# Side-chain swaps in an antibody against PPTI

Our target was PPTI, a Kunitz-type serine protease inhibitor from Pseudocerastes persicus.

Target sequence: EDRPKFCYLPDDPGVCKAHIPRFYYNPASNKCKEFIYGGCGGNANNFETRAECRHTCVASRKGGPRRP

Starting antibody Fv, with heavy and light chains each numbered sequentially: VH: EVQLVQSGAEVKKPGSSVKVSCKASGGTFREDAFSWVRQAPGQGLEWMGGILPIYDLTNYAQKFQGRVTITADESTSTAYMELSSLRSEDTAVYYCARGPLSEPFLLGSWGQGTLVTVSS VL: NFMLTQPHSVSESPGKTVTISCTRSSGSIISNNVYWYQQRPGSAPTTVIYRNTKRPSGVPDRFSGSIDSSSNSASLTISGLKTEDEADYYCQSNDQIEFTVVFGGGTKLTVL

The two are predicted to dock like this:
């Protein structure tokens, strides 16, 4: 039930120079935001749609880590 | 100027625990990423784990999982690393390092290191 | 888990150019960032390259980093070698899924 750790990574365009609109999870606002992806590399906090981003990083959590 | 000042050297017996402190000045402690890295005599750098205090998010190298605990105290701007069940192989200089949230894997500033010697 | 492999030592004369390699054993090197650190004897490491190719303020432009996806490796290149460049150099990369960091074994650079 915990939010995947890669959701806490920053938006990363990667090493390529393409101009591809993508979404990343912003932990400070608990929202998925747009960024421009370069097409290769980067990190897993990178989604083709806002819905995917919300499902992965927003909808899976009601807060931080649960007590053990 | 960002500075990290670590606690002093320690001599420990096998089986005991050690807790090393890392006091940060400058920057915004809560919004930085902190890592702990050790270096045995004559050996290379070995990452032990890290913490993102703003999210209370910790992670550890698999080798140390179960023996290491990394914490942060925002009120004193101090990060801590505690290593339990010490063995002679744990003799090393232990470093803390910090970087910004925008580069959570960057070890941008380093403390002076804390020598921990484990001997009977 | 993955490893980063560096040559144990390299040497070159002042004024010349040296390249230190860093090869990733599994996973793609371009899917994770590479960082380079310099460590002089008795001192904590300092950053010379971050995010594959970028230099922190204060690091001379004779230090450069590069990535080669075909060999799954990164390189640190130091041109115009100075005796003060004699140090140990470590590459570092990460596993973004496991949220972990790995260092290479380190390379001792001797400037003769």
């Amino acid at each position: 039930e915990d939010r995947p750790k890669f959701c806490y990574l920053p938006d990363d365009p990667g090493v390529c120079k393409a101009h591809i609109p993508r979404f990343y999870y912003n932990p400070a606002s608990n929202k998925c935001k747009e960024f421009i992806y370069g097409g290769c590399g980067g990190n897993a906090n990178n989604f083709e749609t806002r819905a995917e981003c919300r499902h992965t990083c927003v909808a899976s959590r009601k807060g931080g880590p649960r007590r053990p | 100027e960002v500075q990290l000042v670590q606690s002093g050297a320690e001599v420990k017996k096998p089986g005991s625990s050690v807790k090393v402190s890392c006091k940060a000045s400058g920057g915004t402690f809560r919004e930085d990423a902190f890592s702990w890295v050790r270096q045995a005599p004559g050996q290379g750098l070995e990452w032990m784990g890290g913490i993102l205090p703003i999210y209370d998010l910790t992670n550890y190298a698999q080798k140390f999982q179960g023996r290491v605990t990394i914490t942060a105290d925002e009120s004193t701007s101090t990060a801590y690393m505690e290593l339990s069940s010490l063995r002679s192989e744990d003799t090393a200089v232990y470093y803390c390092a910090r970087g910004p949230l925008s580069e959570p894997f960057l070890l941008g500033s380093w403390g002076q290191g804390t020598l921990v010697t484990v001997s009977s | 888990n993955f490893m980063l492999t560096q040559p144990h030592s390299v040497s070159e004369s002042p004024g010349k150019t040296v390249t230190i390699s860093c090869t990733r054993s599994s996973g793609s090197i371009i899917s994770n960032n590479v960082y380079w650190y310099q460590q002089r004897p008795g001192s904590a490491p300092t950053t010379v390259i971050y995010r594959n190719t970028k230099r922190p303020s204060g690091v001379p432009d004779r230090f450069s980093g590069s990535i080669d996806s075909s060999s799954n490796s990164a390189s640190l290149t130091i041109s115009g070698l100075k005796t003060e460049d004699e140090a140990d150099y470590y590459c570092q990369s990460n596993d973004q899924i496991e949220f972990t960091v790995v260092f290479g074994g380190g390379t001792k650079l001797t400037v003769l």

Every structure here was predicted, and every binding outcome was computed from those structures rather than measured.

## Round 1: heavy P104N

Consider heavy P104N, which left predicted binding about where it was. In CDR-H3, the proline had rested on target Pro10, whereas asparagine hydrogen-bonded to target Asp12 and Asn43, and heavy Leu101 took over at Pro10. The new bonds brought no clear gain, so we kept the starting design.

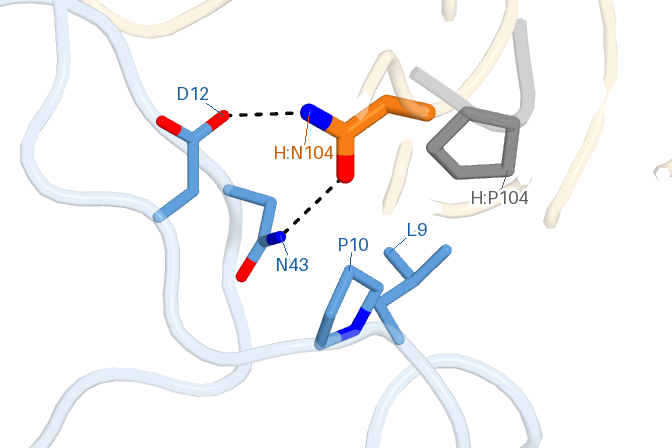
Heavy P104N, with the old binder laid onto the new pose, the old side chain gray, the new one orange, and target Leu9, Pro10, Asp12 and Asn43 blue. Throughout, dashed lines are the polar contacts of just the one model drawn; the text goes by what most predictions agree on, which may be fewer bonds.

## Round 2: light Q96N

After light Q96N, the binder was predicted to hold on about as tightly as before. This CDR-L3 glutamine had touched target Asn43 and Ala44 and hydrogen-bonded to the Ala44 backbone. The shorter asparagine touched target Leu9 and Asn43 and bonded to the Gly42 backbone, apparently an even trade.

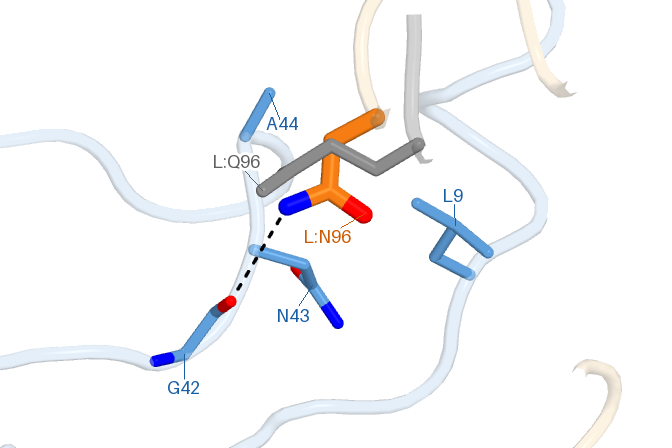
Light Q96N with target Leu9, Gly42, Asn43 and Ala44.

## Round 3: heavy P104V

Next came heavy P104V, which appeared to leave modeled binding unaffected. Valine lay against target Pro10 as proline had, suggesting that one compact, nonpolar side chain could stand in for the other.

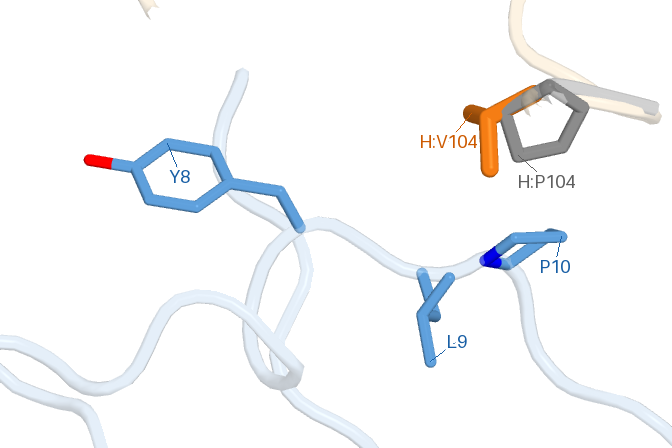
Heavy P104V with target Tyr8, Leu9 and Pro10.

## Round 4: light I30G

Take light I30G, which made little difference to predicted binding. In CDR-L1, isoleucine's contact with target Val15 gave way to a hydrogen bond between the glycine's backbone and that of target Gly41, perhaps offsetting the loss. The starting design still stood.

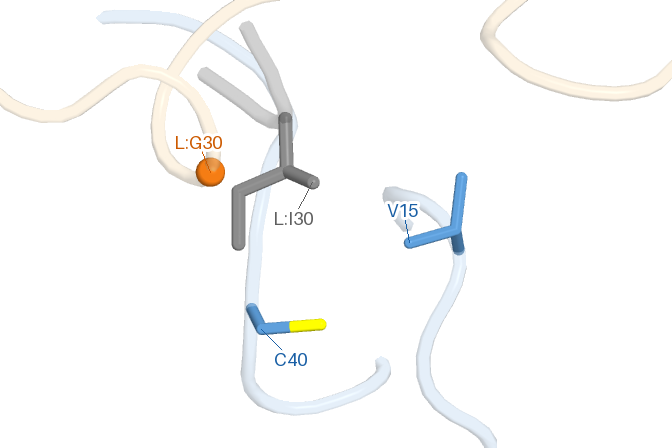
Light I30G with target Val15 and Cys40.

## Round 5: light Q96D

After light Q96D, the binder was predicted to grip more tightly than the starting design. Aspartate preserved glutamine's contacts with target Asn43 and Ala44, including the backbone hydrogen bond, and also reached Leu9. Elsewhere, light Phe99 met target Phe6, light Ile30 bonded backbone to backbone with target Gly41, and heavy Glu103 approached the likewise negative target Asp12.

Reaching Leu9 while retaining Ala44, which asparagine had not managed, may have helped, as may the neighboring contacts. This became the best design so far.

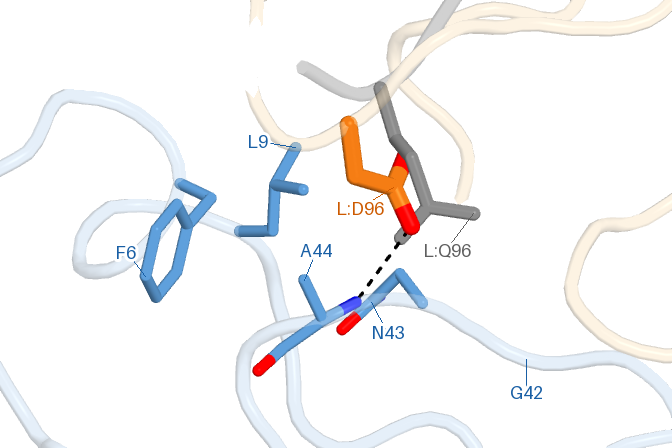
Light Q96D with target Phe6, Leu9, Gly42, Asn43 and Ala44.

## Round 6: heavy R30Q

The swap modeled here was heavy R30Q, and predicted binding seemed unchanged. The CDR-H1 arginine had no lasting contact, and glutamine only grazed target Pro68. Even a new salt bridge between heavy Asp56 and target Arg66 brought no evident benefit, so arginine stayed.

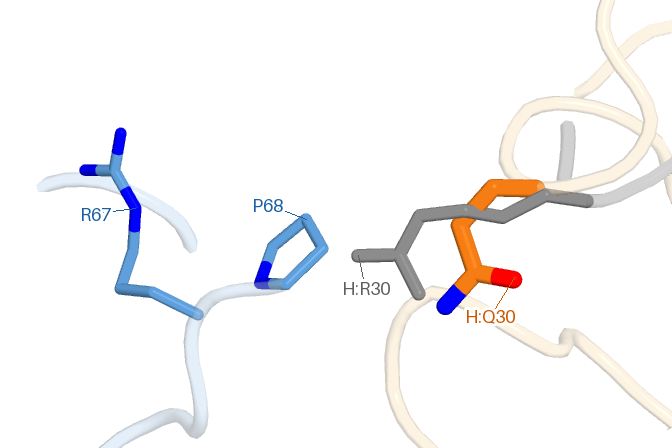
Heavy R30Q with target Arg67 and Pro68.

## Round 7: heavy S102L

Consider heavy S102L, which tended to leave computed binding alone. Serine and leucine both merely brushed target Pro10 from CDR-H3, so the added hydrophobic bulk apparently found little to bury itself against.

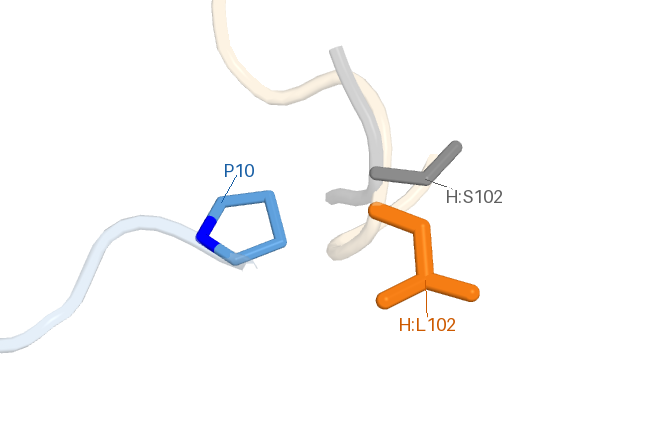
Heavy S102L with target Pro10.

## Round 8: light D96F

After light D96F, the predicted hold roughly matched that of the best design so far. Phenylalanine still touched target Leu9 and Asn43 but gave up Ala44 and its hydrogen bond. The binder shifted, separating heavy Pro104 from target Pro10 and heavy Phe105 from target Leu9. The contacts did not explain why these losses cost so little. We kept aspartate.

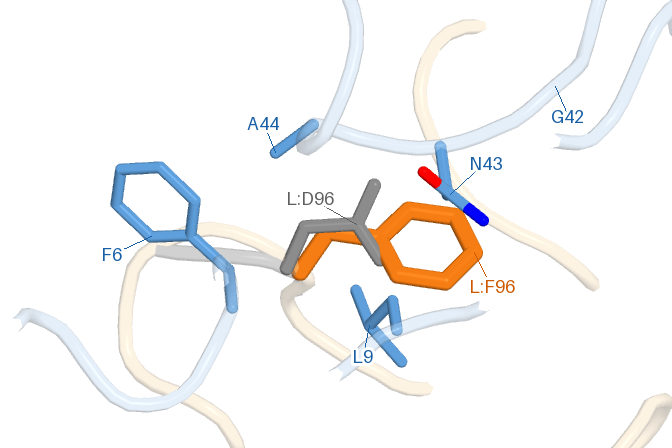
Light D96F with target Phe6, Leu9, Gly42, Asn43 and Ala44.

## Round 9: heavy S102I

In this case the swap was heavy S102I, with no apparent effect on modeled binding. Like serine and leucine, isoleucine scarcely reached target Pro10. New contacts from heavy Arg30 and Ile54 to target Pro68 did not tip the balance, and serine remained.

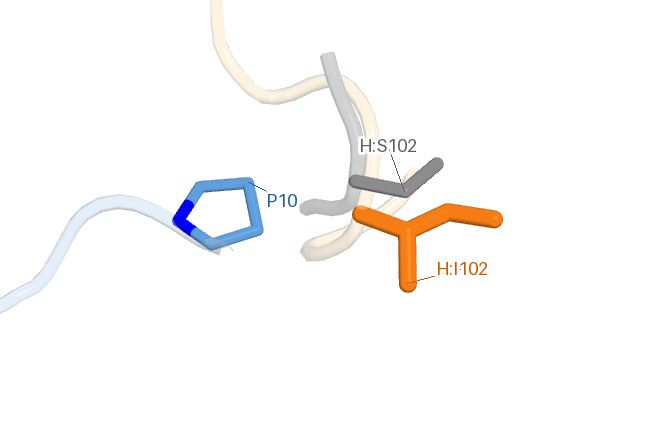
Heavy S102I with target Pro10.

## Round 10: heavy F105I

Now take heavy F105I, which made predicted binding far worse. The CDR-H3 phenylalanine had pressed against target Leu9. With isoleucine, the complex could not be modeled reliably, leaving no new contacts to interpret. Since both residues are hydrophobic, the ring's size or flat shape probably mattered. Phenylalanine stayed.

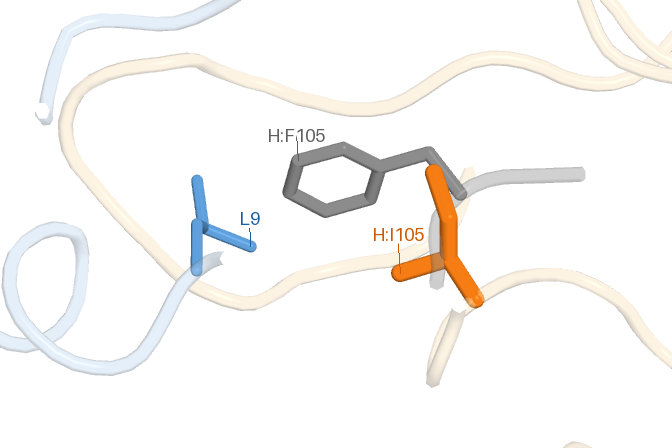
Heavy F105I with target Leu9.

## Round 11: light T53M

After light T53M, the binder was expected to hold on slightly more tightly than the best design so far. Threonine in CDR-L2 had made no consistent contact, while methionine reached target Val15. Its longer, flexible side chain plausibly covered a little more nonpolar surface. We carried it forward alongside light Q96D.

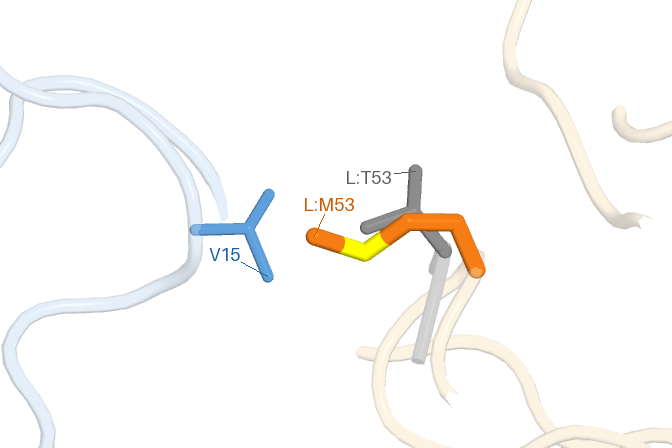
Light T53M with target Val15.

## Round 12: heavy P104M

What was modeled next was heavy P104M, and it appeared to impair predicted binding. Methionine kept proline's contact with target Pro10 and added Leu9. However, although light Ile30 gained packing, it lost its hydrogen bond to target Gly41, and light Asn33 lost its bond to target Gly42. The longer side chain may have unsettled the surrounding fit, and we did not keep it.

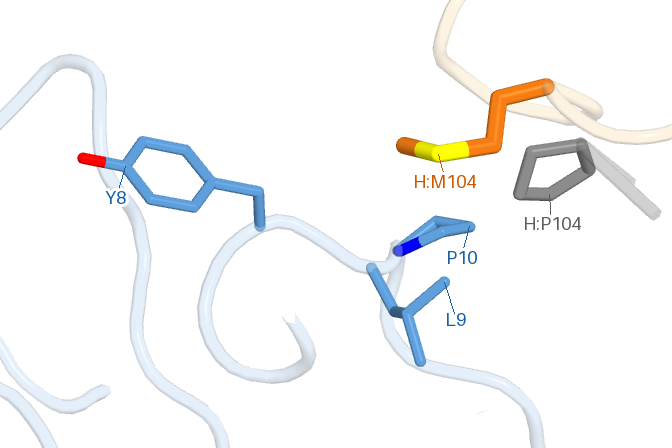
Heavy P104M with target Tyr8, Leu9 and Pro10.

## Round 13: light I30G

Consider light I30G on the updated design, where it again left predicted binding alone. This time both isoleucine and glycine bonded to target Gly41. That hydrogen bond joined backbone atoms, which likely made the side chain dispensable.

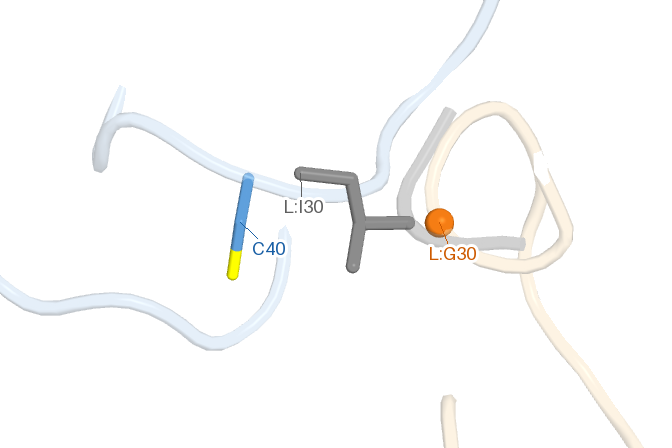
Light I30G with target Cys40.

## Round 14: heavy E103R

After heavy E103R, the computed grip was about the same. The CDR-H3 glutamate had sat near target Asp12, and arginine removed that pairing of like charges without finding a stable partner. Meanwhile, light Asn33 lost its hydrogen bonds to target Asp12 and Gly42, and light Ile30 its bond to target Gly41. Those losses may have canceled any relief, and glutamate stayed.

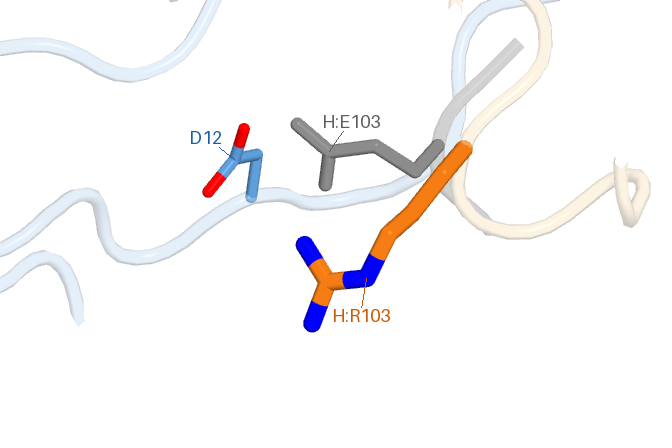
Heavy E103R with target Asp12.

## Round 15: heavy Y55Q

Here the swap was heavy Y55Q, which weakened modeled binding. The CDR-H2 tyrosine had lain against target Tyr8, in a helix, and Pro27, in a loop. Glutamine touched both, but a flexible amide probably suited those rings less well than a broad aromatic face. Light Asp96 also lost contact with target Leu9. We kept tyrosine.

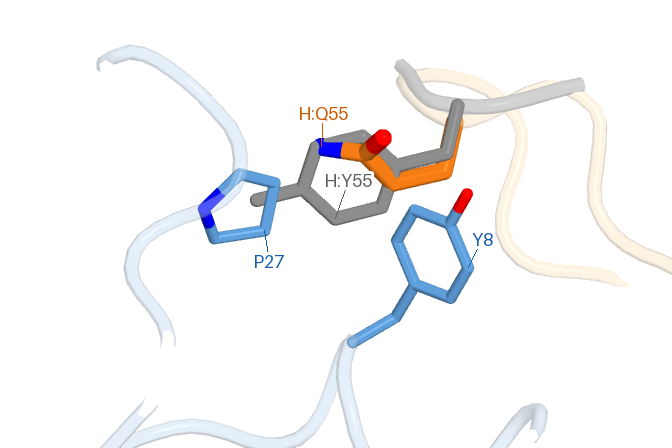
Heavy Y55Q with target Tyr8 and Pro27.

## Round 16: heavy L101W

Take heavy L101W, which hardly moved predicted binding. In CDR-H3, tryptophan settled against target Pro10, which leucine had only skimmed, but light Asp96 parted from target Leu9. One contact may have offset the other, and leucine remained.

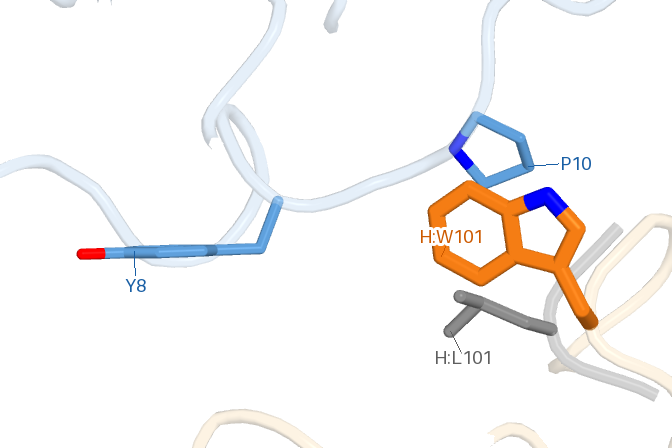
Heavy L101W with target Tyr8 and Pro10.

## Round 17: light I30K

After light I30K, the binder was predicted to hold on about as tightly as the best design so far. Lysine retained the backbone bond to target Gly41 and added contact with Cys40. As with glycine, the side chain seemed to matter little, so isoleucine stayed.

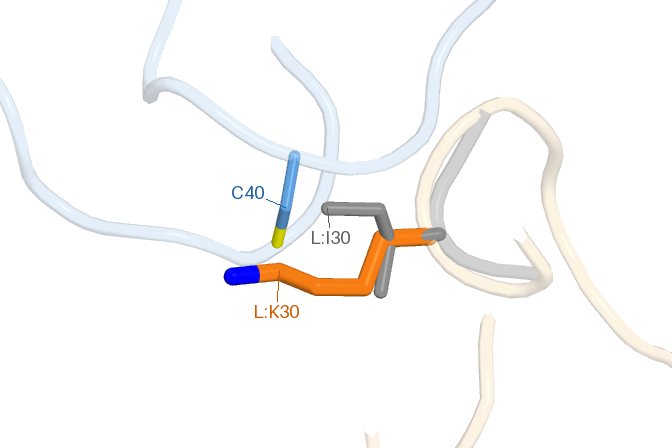
Light I30K with target Cys40.

## Round 18: heavy P104N

What was modeled here was heavy P104N, now alongside light Asp96 and Met53, and it enhanced predicted binding. Asparagine exchanged proline's contact with target Pro10 for hydrogen bonds to Asp12 and Asn43, partners suited to an amide that can both donate and accept. Heavy Leu101 covered target Pro10, heavy Glu103 no longer sat near target Asp12, and light Arg51 lost a bond to the target Gly14 backbone.

Asparagine had made the same bonds in round 1 without a gain. Its benefit therefore seemed to depend on the light-chain swaps, though we could not tell which. We kept it.

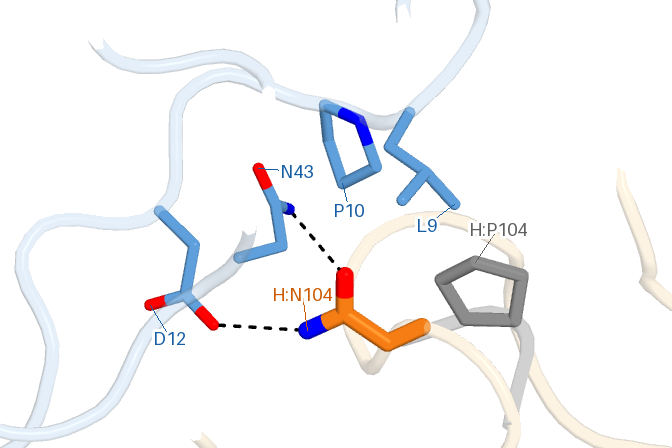
Heavy P104N with target Leu9, Pro10, Asp12 and Asn43.

## The final design and what the predictions favored

The best design overall combined light Q96D, light T53M and heavy P104N. Its complex was modeled with confidence, and it was predicted to bind far better than the start.

Final sequence: VH: EVQLVQSGAEVKKPGSSVKVSCKASGGTFREDAFSWVRQAPGQGLEWMGGILPIYDLTNYAQKFQGRVTITADESTSTAYMELSSLRSEDTAVYYCARGPLSENFLLGSWGQGTLVTVSS VL: NFMLTQPHSVSESPGKTVTISCTRSSGSIISNNVYWYQQRPGSAPTTVIYRNMKRPSGVPDRFSGSIDSSSNSASLTISGLKTEDEADYYCQSNDDIEFTVVFGGGTKLTVL

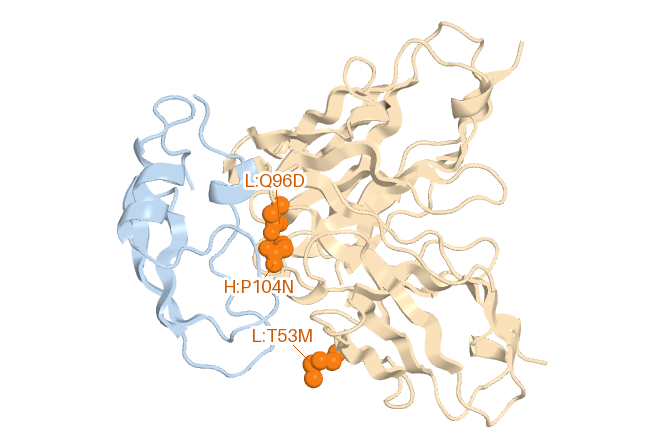
The whole final complex, with the target pale blue, the binder pale orange and the side chains that differ from the start as orange spheres.

So what did PPTI want from a binder? The predictions favored aromatic rings at heavy 105, against target Leu9, and heavy 55, against target Tyr8 and Pro27. They favored aspartate over either amide at light 96, beside target Leu9, Asn43 and Ala44, although phenylalanine did about as well, so the charge did not appear essential. A long, nonpolar methionine at light 53 helped slightly at target Val15. With those in place, heavy 104 did best as a small amide bonding to target Asp12 and Asn43.

Other contacts persisted but were never varied. Light Asn33 and Arg51 offered target Asp12 a hydrogen bond and a positive charge, while heavy 57 to 59 and light 97 and 99 lined the helical stretch containing target Lys5, Phe6 and Tyr8.

The swaps at light 30 and heavy 30, 101, 102 and 103 offered little. The predictions argued against methionine at heavy 104, against trading heavy Tyr55 for glutamine and, most strongly, against replacing the ring of heavy Phe105 with isoleucine.